# Editing a nanobody against a bacterial DUF1579 domain-containing protein

The target, a DUF1579 domain-containing protein: MEIMNLSSSLAGHWRGTYRLILNWLPDPDFISDSDLSVKSVANGKFLVLDYDWQHEGASQDGLLLIGNVNKAQELTASWVDSWGMSGKIMNCNGTISQDGYISLLGAYEVPDHPDWGWRTEIHCPTADTLKITMYNISPEGEESLAVDSSYTRVNRTNDELTPEK

The starting nanobody, numbered sequentially rather than by an antibody scheme: QVQLQESGGGLVQAGGSLRLSCAASGTIIVNKNMGWYRQAPGKEREFVAAILFNGFTYYADSVKGRFTISRDNAKNTVYLQMNSLKPEDTAVYYCAVPRSTRSSTRDLFYWGQGTQVTVSS

Backbone model:
């Protein structure tokens, strides 16, 4: 089964865009440049996805730790992002589909309201492209796209020896 | 537990000014997204202005240049300064706070009870 090697498929350096969607604003799309680093850690049991982005020029970053990647049955994950003032970690559980989609489902507490779901999907449409999408999920199951990021793989043989600071 | 109380509405002549206030309790607003919405009779509630946790402000095109959103951290209060008012600005104005910074929809807001603004010609 060739689809069980998530580390080989995802590991590396990626460059692209991070799109934050705030649908309650008149111009809801906030698009910025994003670097994504994917590393295999702890003897291949985990992947770390470490990315940056910006809002109105101010630096933002996030980190997604995915476990059980060497077994590819049931994935676990923890996600943090600098957006907002909360220091809470989102814990997620997930699977990989037959199409190679990673789907991670977490939840977050909403004060004085039932918890909402948050779904993160990761896939490579090609060997050199990677997409991350994230969805708000109402308690009734209605989904709304919240983050839409697209990347291309950065090749180590490219002679761009001075990457952007 | 979060309570939002709007004030400052009333009757004003076209061309006049009003300053709306939204006092918050049960949360500290200094590092939260805050918004103003309005609803005229028979119409949907519409976005007016927002101030994000990081201080950036956004306005509906219909109010840009006339309205200013601001925040007083010491009073835990957000304001909407409304200048050059038009009859079209007549509406109930609602203060809103997204319950989470991950919110991408209005369904995740705390809402105030509203304050009436009436602009006469």
């Amino acid at each position: 089964m060739e689809i069980m090697n998530l580390s080989s498929s995802l590991a590396g350096h990626w460059r692209g865009t991070y799109r934050l969607i705030l649908n309650w604003l008149p111009d809801p799309d906030f698009i910025s440049d994003s670097d994504l680093s994917v590393k295999s850690v702890a003897n291949g049991k985990f992947l770390v996805l470490d990315y940056d982005w910006q809002h109105e020029g101010a630096s933002q970053d996030g980190l997604l730790l995915i476990g059980n990647v060497n077994k590819a049955q049931e994935l676990t994950a923890s996600w943090v992002d600098s957006w907002g003032m909360s220091g809470k970690i989102m814990n997620c559980n997930g699977t990989i589909s037959q199409d190679g989609y990673i789907s991670l489902l977490g939840a977050y507490e909403v004060p004085d309201h039932p918890d909402w779901g948050w779904r993160t999907e990761i896939h490579c449409p090609t060997a050199d492209t990677l997409k991350i999408t994230m969805y708000n999920i109402s308690p009734e199951g209605e989904e709304s796209l919240a983050v839409d990021s697209s990347y291309t793989r950065v090749n180590r043989t490219n002679d761009e020896l001075t990457p952007e600071k | 537990q979060v309570q939002l109380q709007e004030s400052g509405g009333g009757l004003v002549q076209a061309g006049g000014s009003l300053r709306l206030s939204c006092a918050a309790s049960g949360t500290i607003i200094v590092n939260k997204n805050m918004g103003w919405y309005r609803q005229a009779p028979g119409k949907e509630r519409e976005f007016v202005a927002a101030i994000l946790f990081n201080g950036f402000t956004y306005y509906a095109d219909s109010v840009k240049g006339r309205f200013t959103i601001s925040r007083d951290n010491a009073k835990n209060t957000v304001y909407l300064q409304m200048n050059s008012l038009k009859p079209e600005d007549t509406a109930v104005y609602y203060c809103a706070v997204p319950r989470s910074t991950r919110s991408s929809t209005r369904d995740l807001f705390y809402w105030g009870q509203g304050t009436q603004v009436t602009v006469s010609s």

All structures here, and all verdicts on how an edit affects binding, are computed rather than measured.

## P98V + R99Y + R106L

Does binding survive P98V + R99Y + R106L intact? No, it is predicted to weaken.

In the binder's CDR3 loop, Arg99 lies against target Val110 and His113 and hydrogen-bonds to the backbone of Pro111 and Asp112. Tyrosine keeps only the Val110 contact, which may explain the loss, although the whole pose also shifts. Binder position 98 still meets target Trp24, while 106 loses a marginal contact with it. The starting design stays.

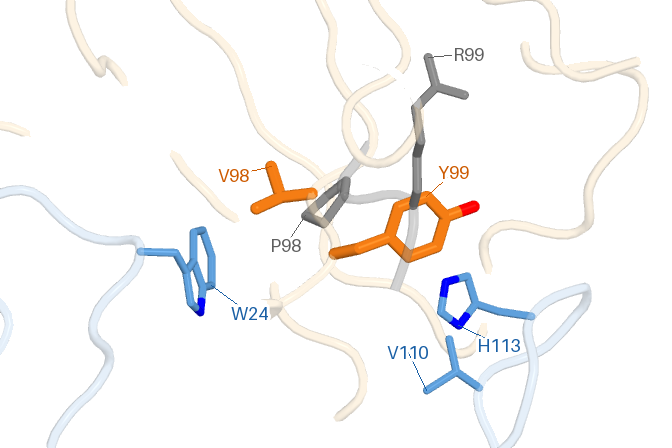
R99Y and P98V near target Trp24, Val110 and His113, with the old binder laid onto the new pose (old side chains gray, new orange, target blue). These views use one predicted model apiece and draw its polar contacts as dashes; the description keeps to bonds found in a majority of the models.

## Y59I + T101L + R102I

Does Y59I + T101L + R102I raise, lower or preserve binding? It lowers predicted binding sharply.

Beforehand, binder Arg102 nestles among target Trp79, Tyr108 and Trp118, binder Thr101 rests on target Gly84, and binder Tyr59 hardly reaches the target. The candidate has no reliable pose, so the damage cannot be traced to one edit. All three are dropped.

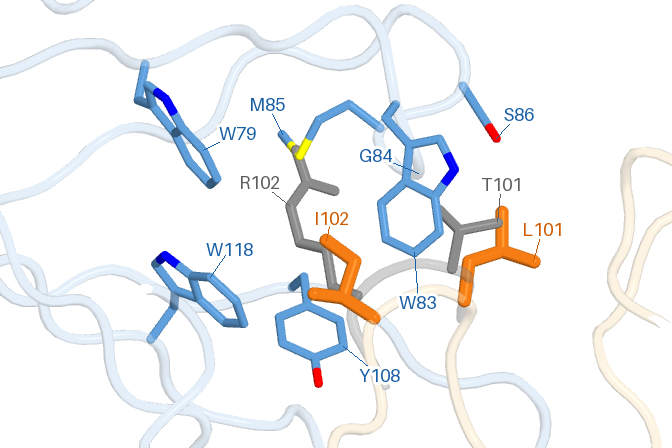
R102I and T101L near target Trp79, Gly84, Tyr108 and Trp118.

## F56N + S104F + L108F

Would F56N + S104F + L108F make the binder better or worse? Much worse, by prediction.

Binder Phe56 in CDR2 originally covers target His55 and Glu56. In CDR3, Leu108 meets target Trp116, and Ser104 skims target Asn23 and Asn136. Two new rings might crowd this loop, but the candidate's placement is too uncertain to tell. The starting design remains.

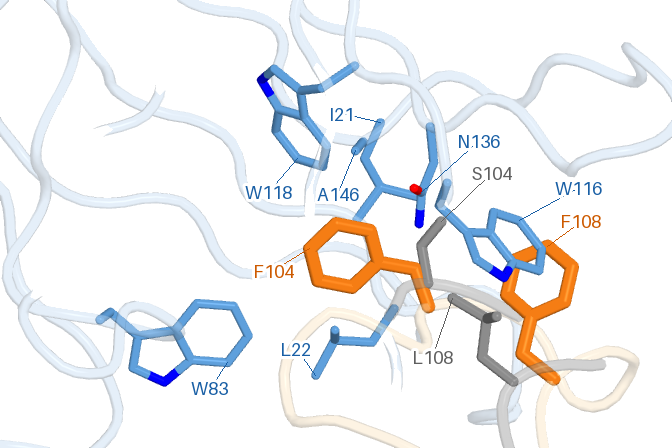
S104F and L108F near target Leu22, Trp83, Trp116 and Asn136.

## N33D + N54S + S104T

Does N33D + N54S + S104T weaken binding? No, it is predicted to strengthen it.

Where serine only grazes the target, binder Thr104 fits against target Leu22, Trp83 and Ala146, hydrogen-bonds to Asn136 and pairs backbones with Asn23. Threonine's extra methyl group plausibly fills a small nonpolar hollow. Binder position 54 moves its hydrogen bond from target His55 to Glu56, and position 33 in CDR1 stays on target Trp24. No edit earns the credit alone, and all three enter the best design so far.

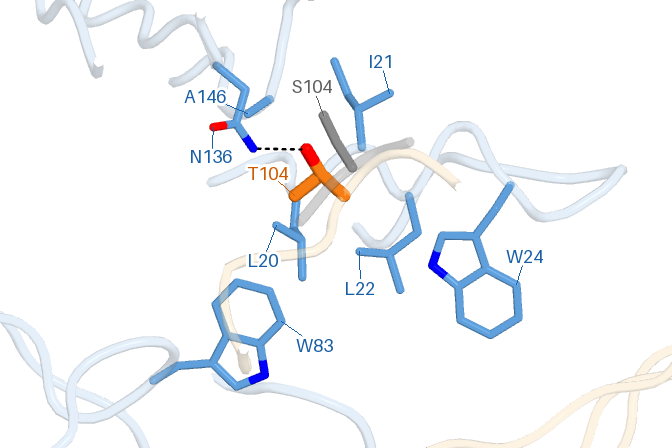
S104T near target Leu22, Trp83, Asn136 and Ala146.

## D33Y + R99M + T104L

Does binding survive D33Y + R99M + T104L intact? No, modelled binding falls steeply.

Binder Met99 keeps arginine's packing but lacks its hydrogen bonds to the target backbone. Binder Leu104 additionally reaches target Trp118, yet gives up the bonds to Asn23 and Asn136. Binder Tyr33 still touches target Trp24. Nonpolar contact seems a poor substitute for these hydrogen bonds, and the edits are discarded.

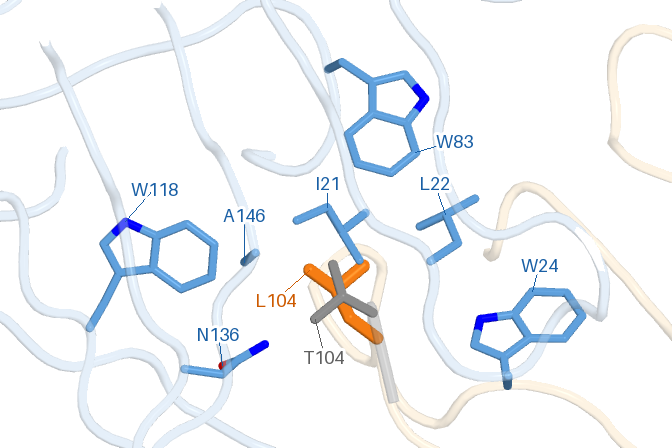
T104L near target Leu22, Trp83, Trp118 and Asn136.

## R102G + T105S + F109Q

Does R102G + T105S + F109Q raise, lower or preserve binding? It is expected to lower it greatly.

In the best design so far, binder Arg102 lies among target Met85, Met90, Tyr108 and Trp118, while binder Thr105 and Phe109 meet target Trp116 and Trp24, respectively. Each edit removes carbon surface facing aromatic rings, a likely cost, though no dependable pose confirms it. None is kept.

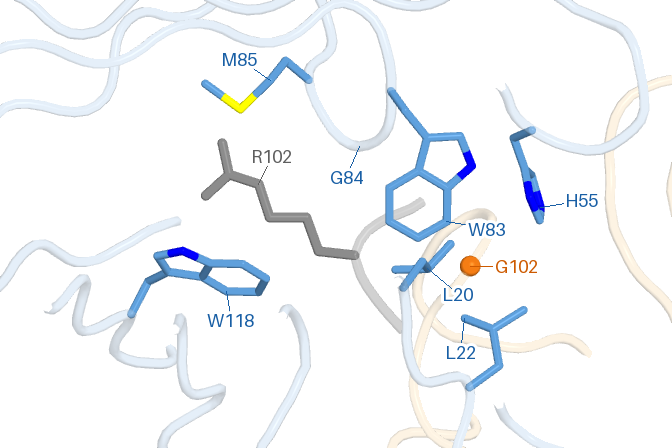
R102G, laid onto the earlier design's pose, near target Trp83, Gly84, Met85 and Trp118.

## A50L + R102E + Y110K

Would A50L + R102E + Y110K make the binder better or worse? Far worse, the prediction says.

Before editing, binder Ala50 touches target Trp24, and binder Tyr110 hydrogen-bonds to target Asp112. Glutamate at binder position 102 would bring a carboxylate into largely nonpolar surroundings, which could be costly. Without a trustworthy pose the cause stays open, and the candidate is set aside.

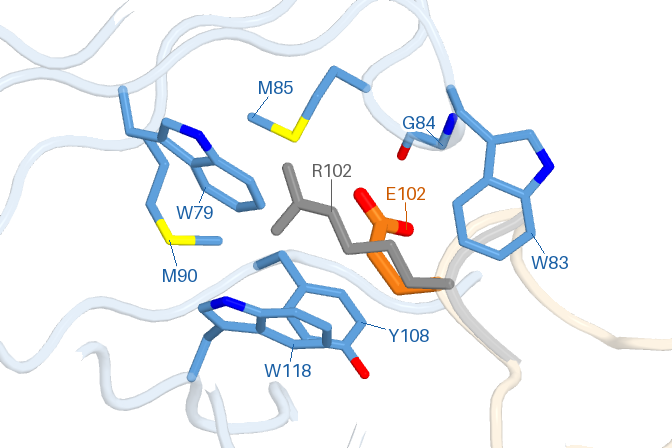
R102E near target Trp79, Met85, Tyr108 and Trp118.

## R102L

Does R102L weaken binding? No, computed binding strengthens.

Binder Leu102 loses arginine's hydrogen bond to target Gly84 and its contacts with Met85 and Met90. It gains target Trp79 and keeps Tyr108, Trp118 and a backbone bond to Asn136. Binder Thr101 also gains a bond to target Ser86.

This aromatic pocket apparently welcomes nonpolar bulk without a charge. The earlier isoleucine candidate may have suffered from its different branching or its companion edits. R102L is carried forward.

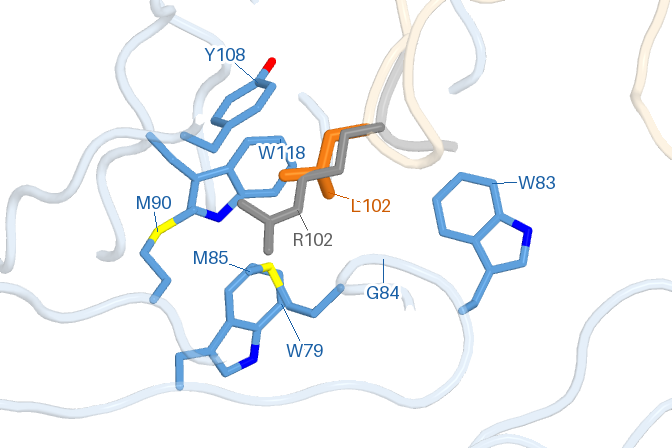
R102L near target Trp79, Gly84, Tyr108 and Trp118.

## T101G

Does binding survive T101G intact? Yes, predicted binding is about the same.

Binder Thr101 hydrogen-bonds to target Gly84 and Ser86, whereas glycine merely brushes Trp83 and Gly84. Those bonds may be worth little more than bonds to water, or a contact gained between binder Thr104 and target Trp83 may compensate. The best design so far keeps threonine.

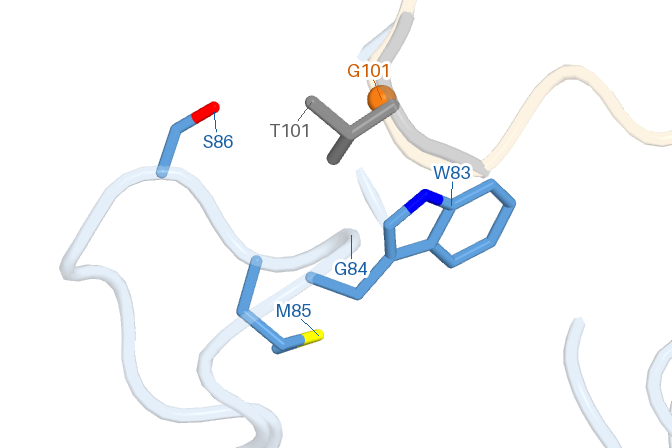
T101G near target Trp83, Gly84, Met85 and Ser86.

## A50G + S100T + T101G

Does A50G + S100T + T101G raise, lower or preserve binding? It raises predicted binding.

Binder Ser100 scarcely reaches target Tyr108, but threonine settles against target Val110 and Pro111, suitable partners for its methyl group. The binder's new glycines loosen contact with target Trp24 and Gly84. Since T101G alone is neutral, S100T is a plausible contributor, though it cannot be separated from A50G. All three are adopted.

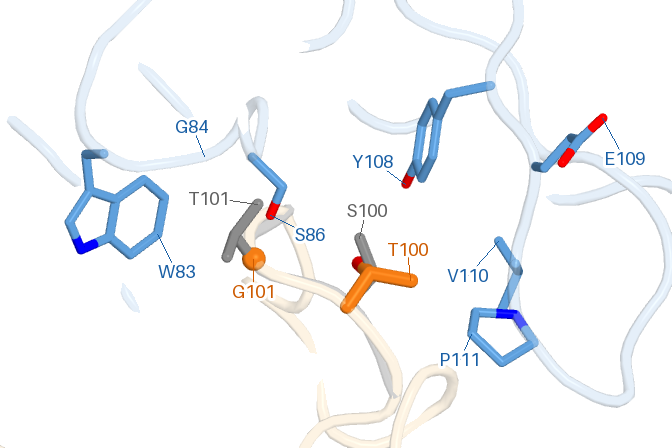
T101G and S100T near target Trp83, Gly84, Val110 and Pro111.

## L52F + T104S + L108P

Would L52F + T104S + L108P make the binder better or worse? It is modelled as much worse.

Binder Ser104 keeps threonine's hydrogen bonds but loses its packing against target Leu22, Trp83 and Ala146, again suggesting that the methyl matters. Binder Pro108 loses target Val110 and may constrain the loop. Binder Phe52 adds contacts with target Leu22 and Leu25 without rescuing the candidate, which is dropped.

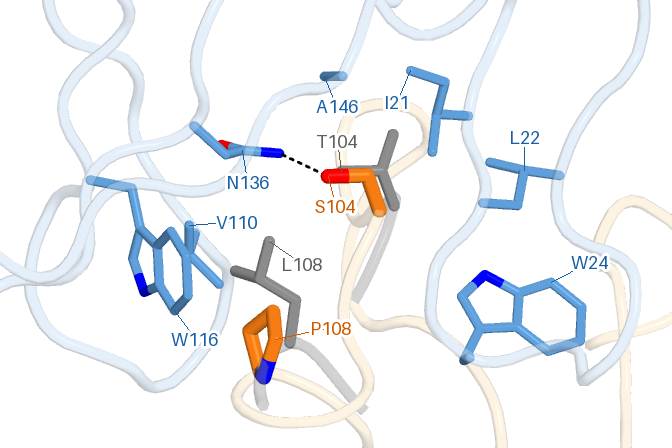
T104S and L108P near target Leu22, Val110, Trp116 and Ala146.

## L102Q + T105I + L108T

Does L102Q + T105I + L108T weaken binding? Yes, the predicted loss is large.

Binder Gln102 touches only target Trp83, abandoning leucine's contacts with Gly84, Met85, Tyr108 and Trp118 and the bond to Asn136. Binder positions 105 and 108 keep their partners. Suspicion therefore falls on a polar amide being ill suited to the pocket, although that edit is not tested alone. Nothing is carried forward.

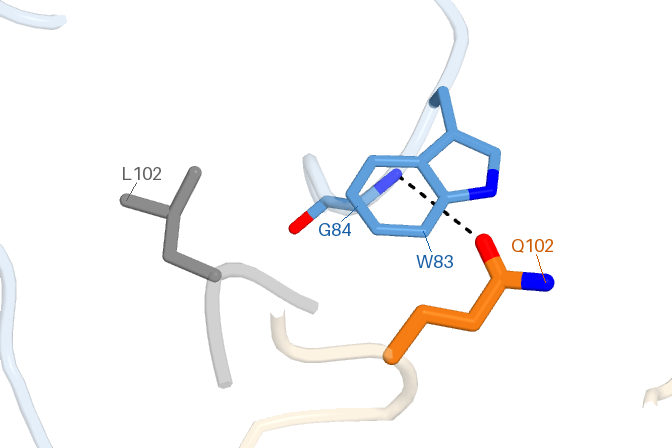
L102Q near target Trp83 and Gly84, with the old binder laid onto the new pose.

## F109I

Does binding survive F109I intact? No, it is expected to weaken severely.

Both binder side chains touch target Trp24, but isoleucine lacks a flat ring to set against the indole. Nearby contacts reshuffle: binder Phe47 and Leu52 leave that tryptophan as Tyr37 and Pro98 meet it, and binder Arg99 loses its bond to target Asp112. Phenylalanine may organize this cluster, and it stays.

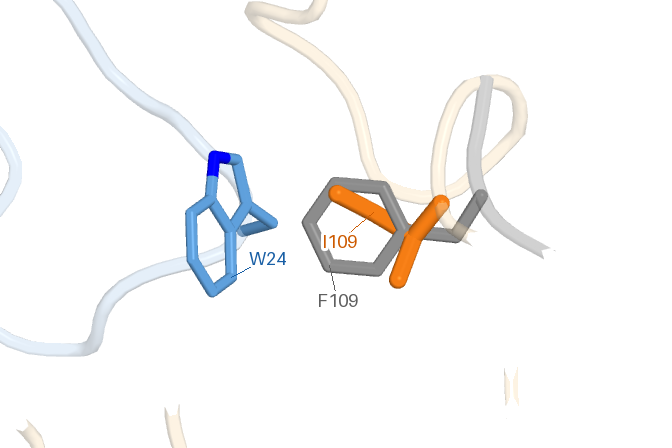
F109I beside target Trp24.

## L52M

Does L52M raise, lower or preserve binding? It roughly preserves computed binding.

In CDR2, binder Met52 retains leucine's contacts with target Trp24 and Glu56 but loses Phe30. A flexible nonpolar side chain of similar size seems adequate here. With no gain, leucine remains.

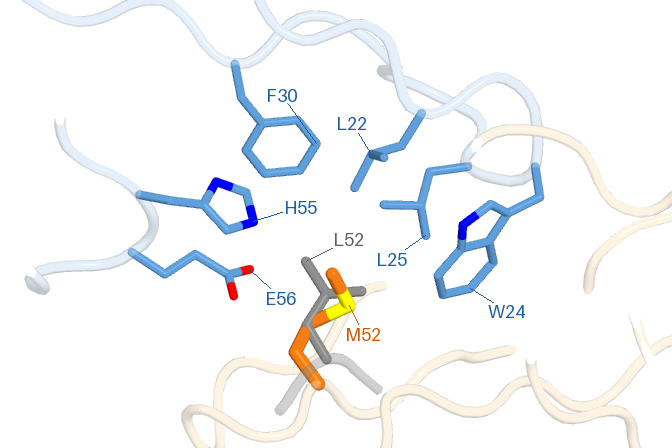
L52M near target Trp24, Phe30 and Glu56.

## L108Y

Would L108Y make the binder better or worse? It is predicted to be far worse.

The binder's new tyrosine keeps leucine's contacts with target Val110 and Trp116, adds His113, and hydrogen-bonds to target Tyr108 and Asn136. These contacts do not explain the loss, though fitting a larger, more polar side chain might carry a cost. The edit is rejected.

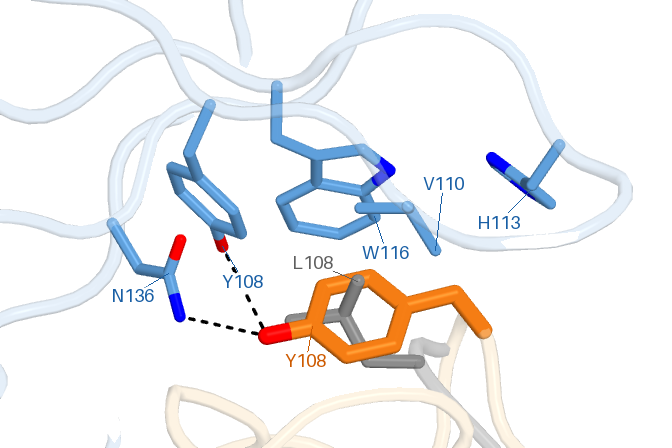
Binder edit L108Y near target Tyr108, Val110, His113, Trp116 and Asn136.

## The resulting design

The overall best carries N33D + A50G + N54S + S100T + T101G + R102L + S104T and is predicted to bind far better than the start, in a confidently modelled pose.

Its sequence: QVQLQESGGGLVQAGGSLRLSCAASGTIIVNKDMGWYRQAPGKEREFVAGILFSGFTYYADSVKGRFTISRDNAKNTVYLQMNSLKPEDTAVYYCAVPRTGLSTTRDLFYWGQGTQVTVSS

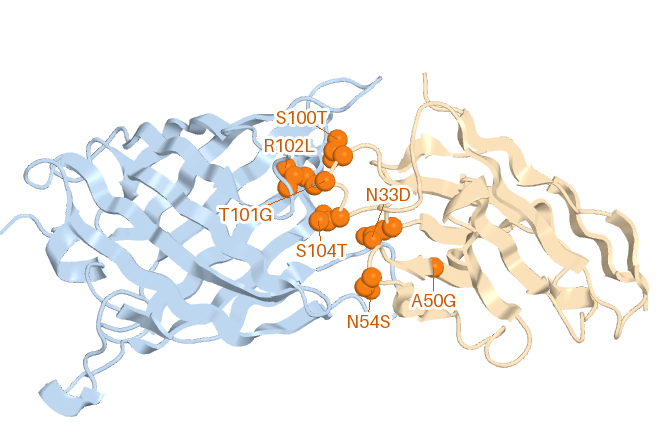
The final complex, with the target pale blue, the binder pale orange and side chains that differ from the start as orange spheres.

## What this target wants from a binder

The predictions favor a CDR3 that fits closely against the target's aromatic residues. Single edits give the firmest evidence: leucine at binder position 102 for the pocket at target Tyr108 and Trp118, phenylalanine at binder 109 for target Trp24, and leucine rather than tyrosine at binder 108 for target Val110 and Trp116.

Combined edits suggest threonine at binder 104, where it both packs and hydrogen-bonds, threonine at 100, and arginine at 99 to bond with the target backbone. Binder Phe47, Leu52 and Tyr58 cover the patch around target Trp24, Leu25 and Phe30. Binder position 52 tolerates methionine, and 101 needs no side chain.

The predictions disfavor losing the ring at binder 109, along with candidates that put glycine, glutamate or glutamine at 102, bulky residues at 104, or tyrosine or methionine at 99. They appear to reward a side chain's fit more than the number of contacts it makes.